User: The problem at this site is mixed chemistry. Greasy and aromatic side chains lie on the target's helices among acidic and basic ones, so a binder has to cover the oily patches without stranding charges or setting like against like. The target is a DUF7344 domain-containing protein from Haladaptatus, and the starting binder is a 63-residue minibinder.
Target sequence: MQSSNDLNHRGTSDNRNRIISVEDVFEVLTAPERRAVLYVLCRRQKPMAVEELSEDVASVQIGNARDTPERLITSLRHVHLPKLEQFSLVQYDCDSNSVEINRLPLRLKRYLRFTAEDELGVCSEDATA
Starting binder: SLSREEMRRLMFQGLDRYKKLKEELDELEEHGEHHSEDRIRRIRRRMRRIAAAMEIVLEAWLQ

Folding the sequences together gives this model.
Amino acid sequence: MQSSNDLNHRGTSDNRNRIISVEDVFEVLTAPERRAVLYVLCRRQKPMAVEELSEDVASVQIGNARDTPERLITSLRHVHLPKLEQFSLVQYDCDSNSVEINRLPLRLKRYLRFTAEDELGVCSEDATA
Amino acid sequence: SLSREEMRRLMFQGLDRYKKLKEELDELEEHGEHHSEDRIRRIRRRMRRIAAAMEIVLEAWLQ
């Protein structure tokens, strides 16, 4: 994967971060842990400590093998949160142990709504019609 | 026509196949054998085809 397309040549906080390739969407969404992280952070809309996030992600119970709490938080810290930050989907501060959702690109939100309707069994987006 | 449940199954099957191809691709790129270049190209093409097919499923689901 060429992370060079995420270089800081352009501002990362404006509407331009709303463009994501379909291949990048799939790289993000292949892990149920990353989908669960996005579900939790989108609901919360506030910074979360990684330990708190890990507990909420575990409670989503998306159908993969159940990791121990220790394995889950380790994979969030070292694999999943860095991956999400690589695509500018979250702000992850390892020093303060804090993570916060960014504004998500529309293409990603559409796929995420698709997966959420199946995995969560609740269509909360109907309430915002 | 496909039901929303069938579209959902196609999407998750596509995600799973994409994940497996990505894992194979990462292994080949890490080991870097000369003959791996043709296989890498074929895997990348298949990943693009899966992603394109899933875009069609998403567009149908949004209708």
């Amino acid at each position: 994967m060429q992370s060079s397309n995420d270089l800081n040549h352009r501002g990362t906080s404006d509407n331009r971060n709303r463009i994501i390739s379909v291949e990048d969407v799939f790289e993000v969404l292949t892990a149920p842990e990353r989908r669960a992280v996005l579900y939790v952070l989108c609901r919360r809309q506030k910074p979360m400590a990684v330990e708190e996030l890990s507990e909420d992600v575990a409670s989503v119970q998306i159908g993969n093998a159940r990791d121990t709490p220790e394995r889950l938080i380790t994979s969030l810290r070292h694999v999943h949160l860095p991956k999400l930050e690589q695509f500018s989907l979250v702000q992850y501060d390892c020093d303060s142990n804090s993570v916060e959702i960014n504004r998500l690109p529309l293409r990603l939100k559409r796929y995420l709504r698709f997966t959420a309707e199946d995995e969560l069994g609740v269509c909360s987006e109907d309430a915002t019609a | 026509s496909l039901s929303r449940e069938e579209m959902r199954r196609l999407m998750f099957q596509g995600l799973d196949r994409y994940k497996k191809l990505k894992e194979e691709l990462d292994e080949l790129e890490e080991h870097g054998e000369h003959h791996s270049e043709d296989r890498i190209r074929r895997i990348r093409r298949r990943m693009r085809r899966i992603a394109a097919a899933m875009e069609i499923v998403l567009e149908a689901w949004l209708q």
What does the starting interface look like?

Model: Two binder helices do the work. On helix 1, the binder's M11, F12, L15 and Y18 lie along the target, with F12 against T115, D118 and E119, and Y18 against F26. R4 and R8 form salt bridges with the target's E117 and D118. On helix 2, A51 touches V22, M54 touches F26, E55 engages Y111 and R107, and L58 and W61 cover the region around F114. Everything here, from the structures to the verdicts on binding, is computed; none of it has been measured in a laboratory.

User: Take the binder's F12, near the end of that acidic stretch. What does the substitution F12M do?

Model: F12M is predicted to weaken binding, so the starting design stays the running best. F12 lies against the target's T115, D118 and E119; M12 keeps the first two and loses E119. Methionine is greasy too, but it has no aromatic ring, and that broad, flat surface is probably what is missed.

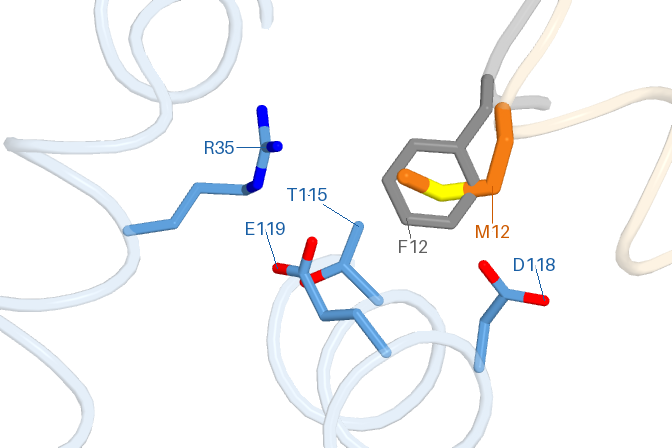
Close-up of F12M, with the old side chain in gray, the new one in orange and the target's R35, T115, D118 and E119 in blue. Throughout, dashed lines are the polar contacts of just the one model drawn; the text counts only contacts that most of the models share.

User: Next, one turn earlier on the same helix, is R8E, which reverses a charge.

Model: R8E comes out behind in the prediction, and R8 is kept. In the running best, R8 rests against the target's F114 and D118 and forms a salt bridge with D118. E8 still touches both residues, but now a negative charge sits close to a negative charge. Repulsion in place of attraction is the likely reason.

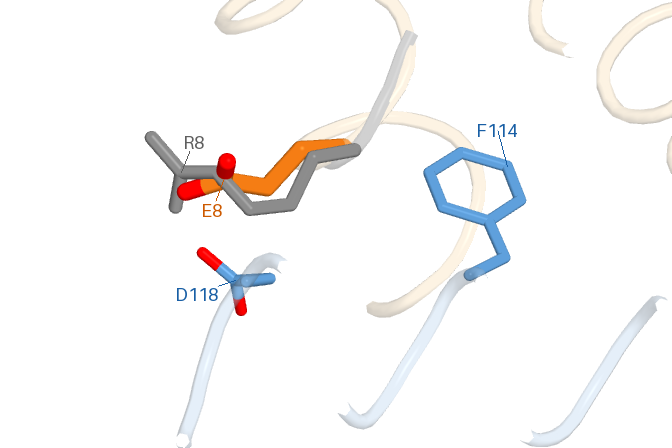
Close-up of R8E beside the target's F114 and D118.

User: The next candidate pairs F12K with K19Q. K19 lies further along helix 1, against the target's T30.

Model: Together, F12K and K19Q are expected to hurt binding badly, and neither is carried forward. K12 does gain a salt bridge with the target's D118, but it loses F12's contacts with T115 and E119. Q19 still touches T30. Elsewhere, the binder's L15 lets go of L29 and V57 lets go of F114. One inference is that a single new charge pair doesn't repay the loss of an aromatic ring, though the pair can't be separated here.

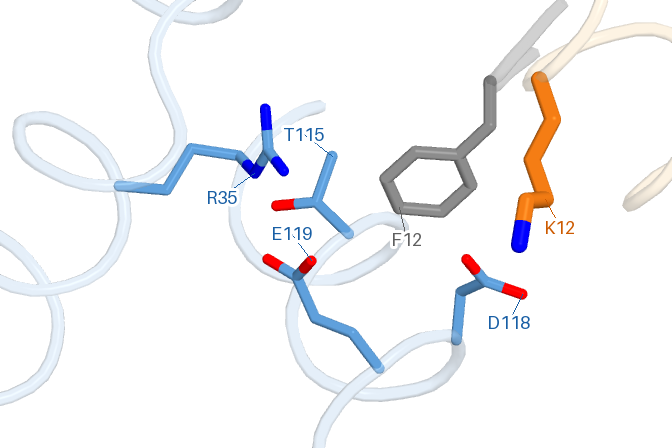
Close-up of F12K with the target's R35, T115, D118 and E119.

User: Now helix 2, with E55K and L58V made together.

Model: This candidate, E55K with L58V, falls far behind the running best in the prediction, and both changes are dropped. Before, E55 touches the target's V22 and Y111, hydrogen-bonds to Y111 and forms a salt bridge with R107, while L58 covers R110, Y111 and F114. The model finds no reliable placement for the altered binder, so there are no new contacts to read. Lysine would bring a positive charge towards the basic R107, which may contribute, but the share of each substitution is unknown.

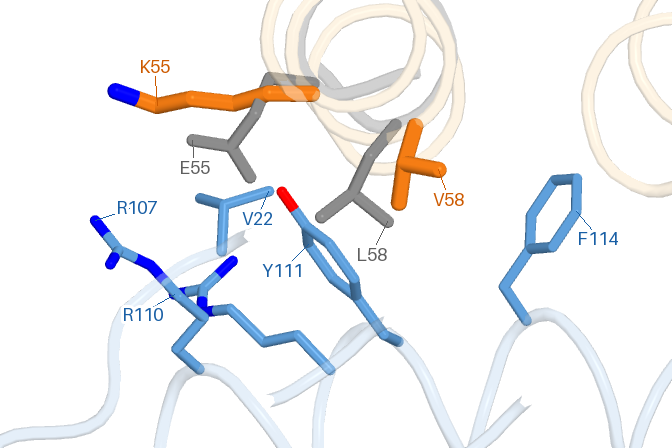
Close-up of E55K and L58V with the target's V22, R107, R110, Y111 and F114.

User: Another pair: K19S on helix 1 and L58M on helix 2.

Model: K19S plus L58M is predicted to weaken binding, and the running best is unchanged. S19 still meets the target's T30, and M58 still meets R110, Y111 and F114, exactly the residues their predecessors touched. The contacts therefore don't explain the loss, and nothing here says which substitution is responsible.

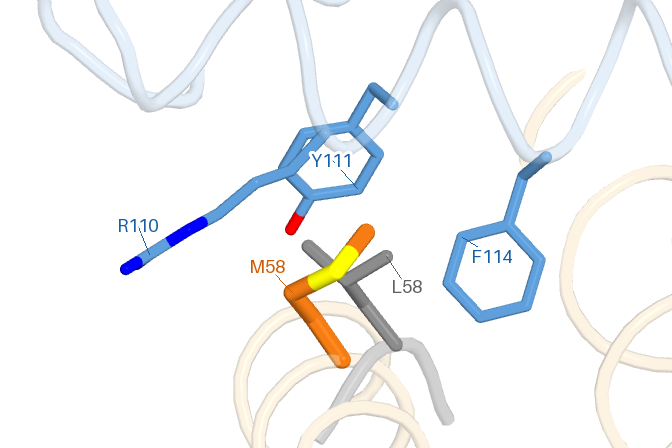
Close-up of L58M with the target's R110, Y111 and F114.

User: What about M11V and F12H, neighbours on helix 1?

Model: M11V with F12H is expected to hurt, so M11 and F12 both stay. M11 spans the target's Y111 and F114, whereas the shorter V11 reaches only F114. H12 keeps just a marginal touch on D118, where F12 had also met T115 and E119. On helix 2, A51 gains F26, but V57 loses F114, L58 loses R110, and E55 loses its backbone hydrogen bond to Y111. Less greasy surface at both positions is a plausible cause, with the blame shared or unknown.

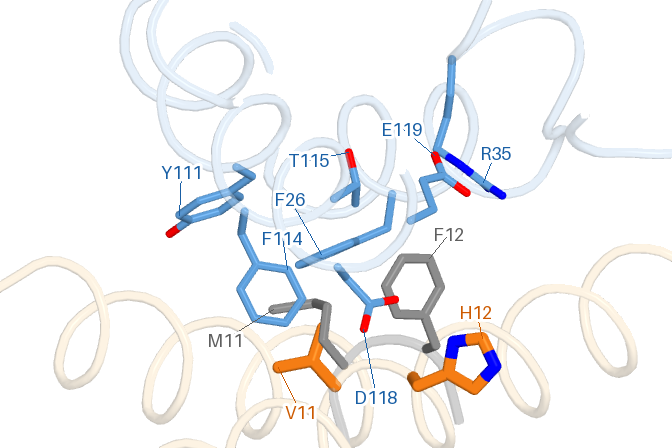
Close-up of M11V and F12H with the target's F26, R35, Y111, F114, T115, D118 and E119.

User: Further along helix 1, Y18 faces the target's F26. Consider Y18M.

Model: Y18M comes out behind in the prediction, and Y18 remains. Both side chains touch F26, so the contact list alone doesn't separate them. Methionine gives up the aromatic ring, and a ring may simply suit the neighbourhood of F26 better.

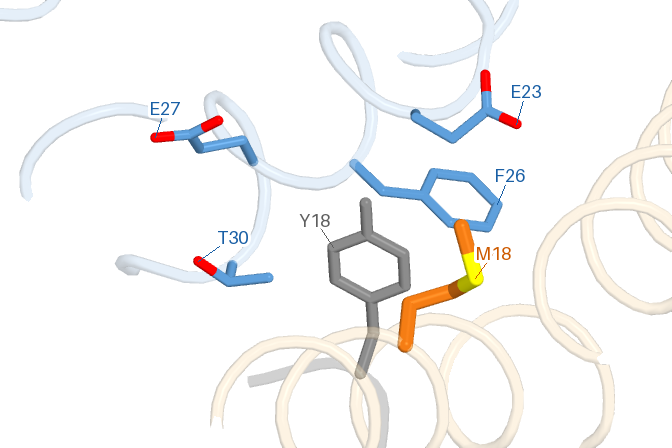
Close-up of Y18M with the target's E23, F26, E27 and T30.

User: The same position again, as Y18F, this time together with M7Q near the start of helix 1.

Model: Y18F and M7Q together are predicted to strengthen binding, and this candidate becomes the running best. F18 touches the target's E23, F26, E27 and T30, where Y18 met only F26. Q7 sits against F114, which M7 had only grazed, and A51 picks up E23. A ring without a polar hydroxyl plausibly suits the greasy F26, but the gain belongs to the pair, since neither substitution is tested alone.

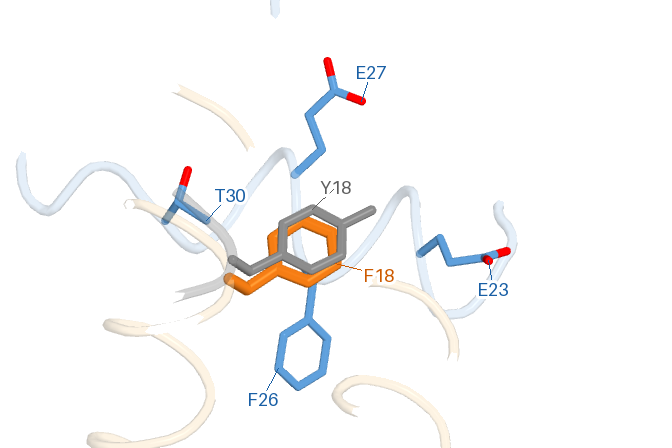
Close-up of Y18F with the target's E23, F26, E27 and T30.

User: On that new background, try F12Y, which adds a hydroxyl to the ring.

Model: F12Y is expected to hurt by a wide margin, so F12 is retained. Y12 gains a hydrogen bond to the target's D118 and still touches that residue, but the contacts with T115 and E119 disappear. The ring is still there, so the more likely trouble is that it no longer covers the same surface.

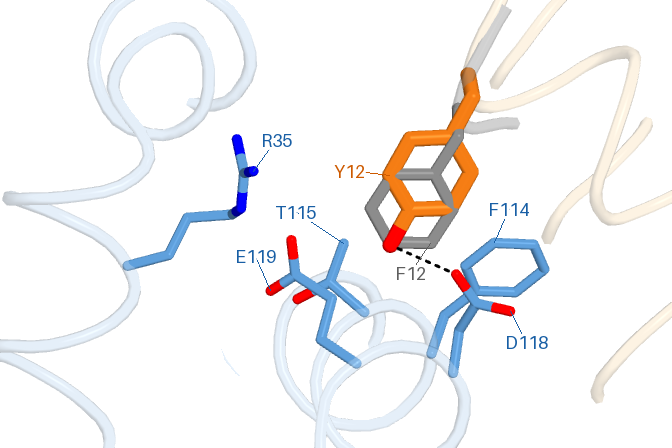
Close-up of F12Y with the target's R35, F114, T115, D118 and E119.

User: Then R8H on helix 1 with M54R on helix 2.

Model: R8H plus M54R lands far behind the running best in the prediction, and neither is kept. In the running best, R8 touches the target's F114 and D118 and now has its salt bridge with E117, while M54 touches F26. The model can't place this variant with any confidence, so the new contacts are unknown. Histidine is a weaker partner for acids than arginine, being mostly uncharged at neutral pH, and that may matter, but M54R could equally be the cause.

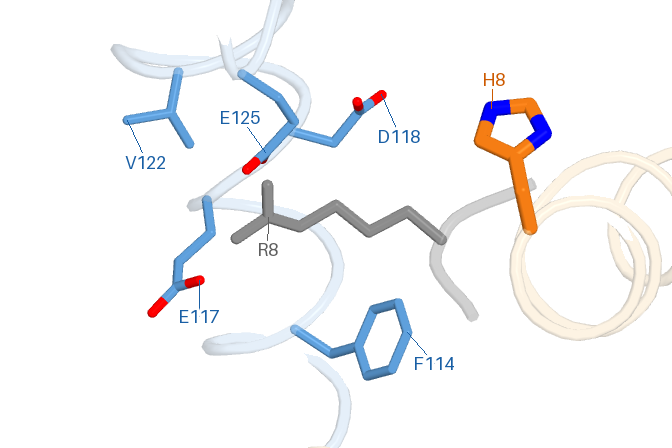
Close-up of R8H, the variant laid onto the earlier design's pose, with the target's F114, E117, D118, V122 and E125.

User: What if F12L and W61S come together, one on each helix?

Model: F12L with W61S is predicted to weaken binding, leaving the running best as it was. L12 meets the target's F114, T115 and D118 but not E119. W61 had covered R113, F114 and E117; S61 merely grazes R110. The whole binder also shifts: R4 ends up near the like-charged R113, K22 loses its salt bridge with E27, and R48 loses E23. Losing two aromatic rings is a reasonable suspect, though the effects can't be divided.

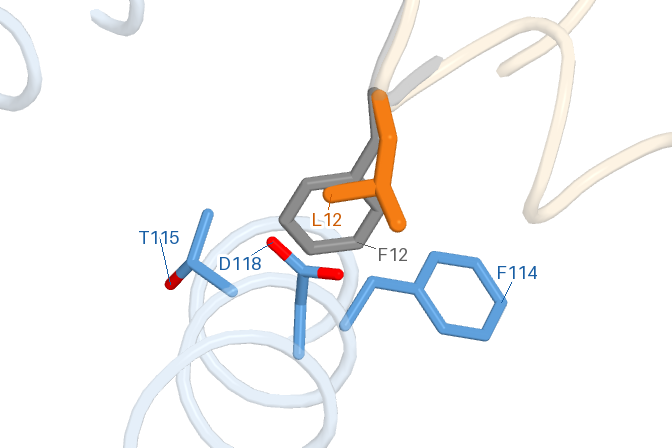
Close-up of F12L, the old binder laid onto the new pose, with the target's F114, T115 and D118.

User: Now a small residue on helix 2. A51 sits against the target's V22 and E23. Consider A51M.

Model: A51M comes out ahead in the prediction and is the new running best. M51 keeps V22 and E23 and adds F26. There are losses elsewhere: K22's salt bridge with E27, R48's contact with E23, and E55's backbone hydrogen bond to Y111. Since this is a single substitution, the net gain is its own, and a longer greasy side chain reaching F26 is the likely reason.

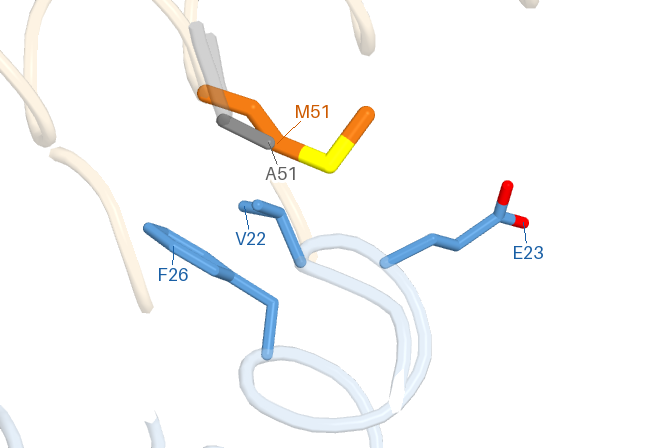
Close-up of A51M with the target's V22, E23 and F26.

User: Next are G14A, at a spot with no steady target contact, and L62E, near the end of helix 2.

Model: G14A and L62E together leave predicted binding about where it was, so the running best stands. A14 only brushes the target's F26. E62 forms a salt bridge with R110, which L62 had hardly touched. The opposite charges match, yet the new pair brings no visible benefit, perhaps because a salt bridge at an exposed edge often adds little.

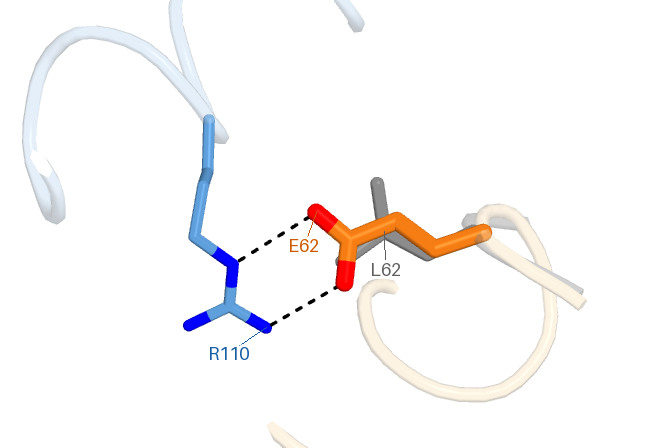
Close-up of L62E with the target's R110.

User: And E55Q with W61Y, both on helix 2?

Model: E55Q plus W61Y is expected to hurt, and E55 and W61 are kept. Q55 still touches the target's V22 but loses the hydrogen bond to Y111. Y61 holds F114 and E117 and gains a hydrogen bond to E117, but gives up R113. The smaller ring and the lost hydrogen bond are both possible reasons, and this candidate can't separate them.

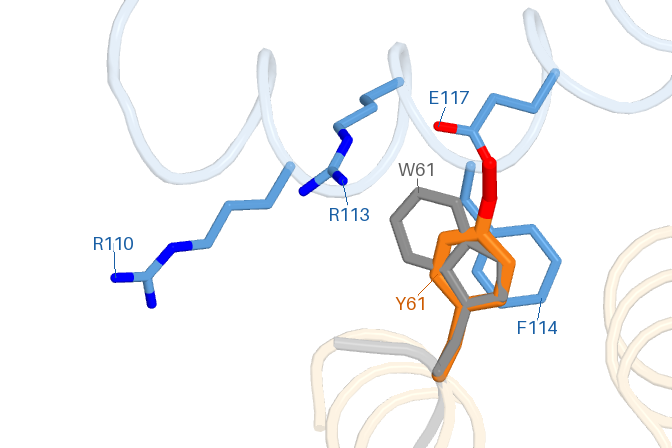
Close-up of W61Y with the target's R110, R113, F114 and E117.

User: F12Y again, now that the running best carries M51.

Model: F12Y makes essentially no difference to predicted binding this time, and F12 stays. Y12 keeps all of F12's contacts, with the target's T115, D118 and E119, and adds a hydrogen bond to D118, while Q7 gains F114. On the earlier background, the same substitution lost T115 and E119. Keeping that surface covered probably accounts for the milder result.

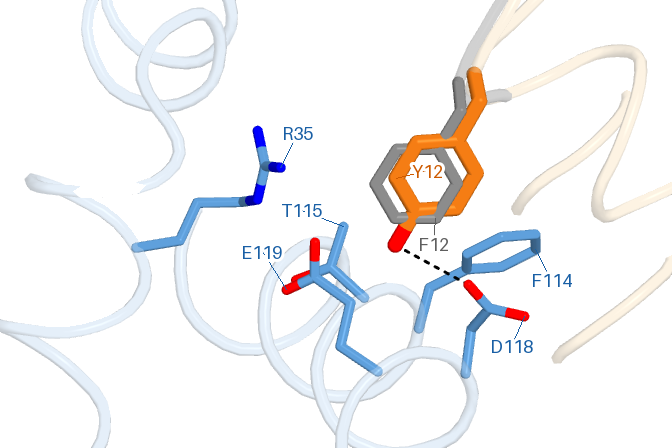
Close-up of F12Y with the target's R35, F114, T115, D118 and E119.

User: What if F12Y is combined with G14A?

Model: F12Y with G14A comes out behind in the prediction, so neither is adopted. Y12 again keeps T115, D118 and E119, and its side chain hydrogen-bonds to D118 and to the backbone of T115. A14, like G14, has no steady target contact. On paper this looks richer than before, so the contacts don't explain the loss.

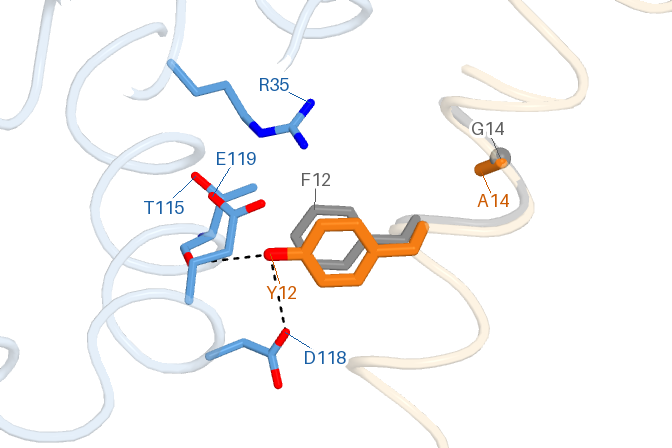
Close-up of F12Y and G14A with the target's R35, T115, D118 and E119.

User: And G14A with M54G, which trims a side chain on helix 2?

Model: G14A and M54G together are predicted to strengthen binding, and this candidate becomes the running best. A14 just brushes the target's F26. M54 had rested on F26, while G54 makes only slight contact with F26 and Y111; Q7 gains F114. The contacts don't plainly explain the gain. With M51 already on F26, the bulk of M54 may be dispensable, but the credit belongs to the pair.

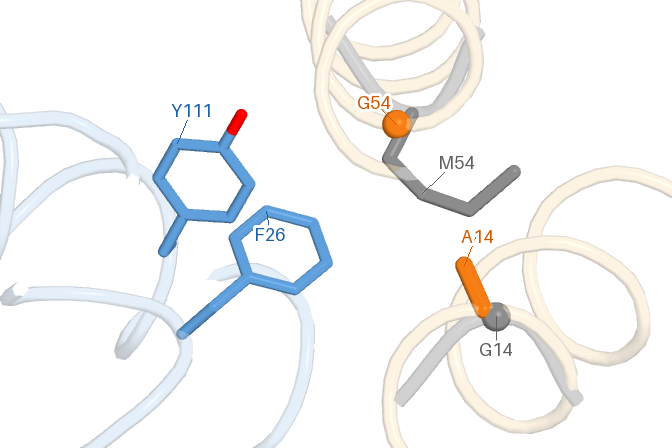
Close-up of G14A and M54G with the target's F26 and Y111.

User: Where does that leave the design?

Model: The overall best is the start with M7Q, G14A, Y18F, A51M and M54G, and it is predicted to bind far better than the start did. The model places its interface with confidence, though whether it really binds is unknown.
Final binder: SLSREEQRRLMFQALDRFKKLKEELDELEEHGEHHSEDRIRRIRRRMRRIMAAGEIVLEAWLQ

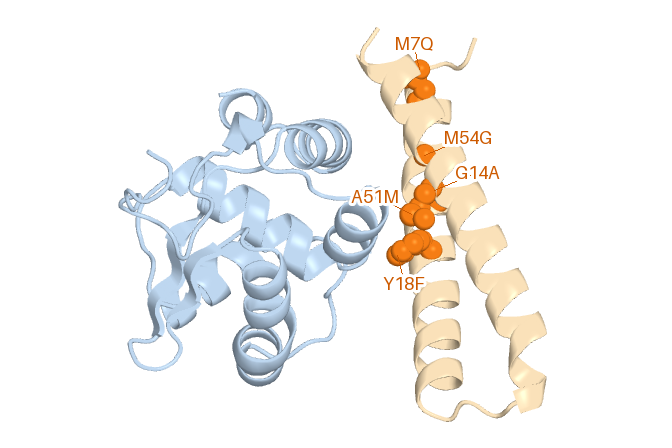
The whole final complex, with the target in pale blue, the binder in pale orange and the side chains that differ from the start as orange spheres.

User: So what does this target want from a binder?

Model: The predictions favor a greasy, partly aromatic face with charges placed to match the target's. On helix 1, position 12 favors phenylalanine, lying against T115, D118 and E119. Methionine alone is predicted to be worse, and tyrosine ranges from neutral to much worse depending on the background. Position 18 favors an aromatic ring near F26: methionine falls behind, and phenylalanine does well, though alongside M7Q. Position 8 favors a positive charge facing E117 and D118, and a negative one there is best avoided.

On helix 2, position 51 favors a long, greasy side chain that reaches V22, E23 and F26; this is the clearest gain, because A51M is tested alone. Position 54 seems to need no bulk, though M54G is tested only with G14A, and G14A shows no consistent benefit across its pairings. The evidence for keeping M11, E55, L58 and W61 is softer, since every change there came with another, but none of those candidates comes out ahead. The predictions also advise against trading greasy or aromatic cover for a lone polar contact: K12 gains a salt bridge and Y61 a hydrogen bond, yet both candidates fall behind.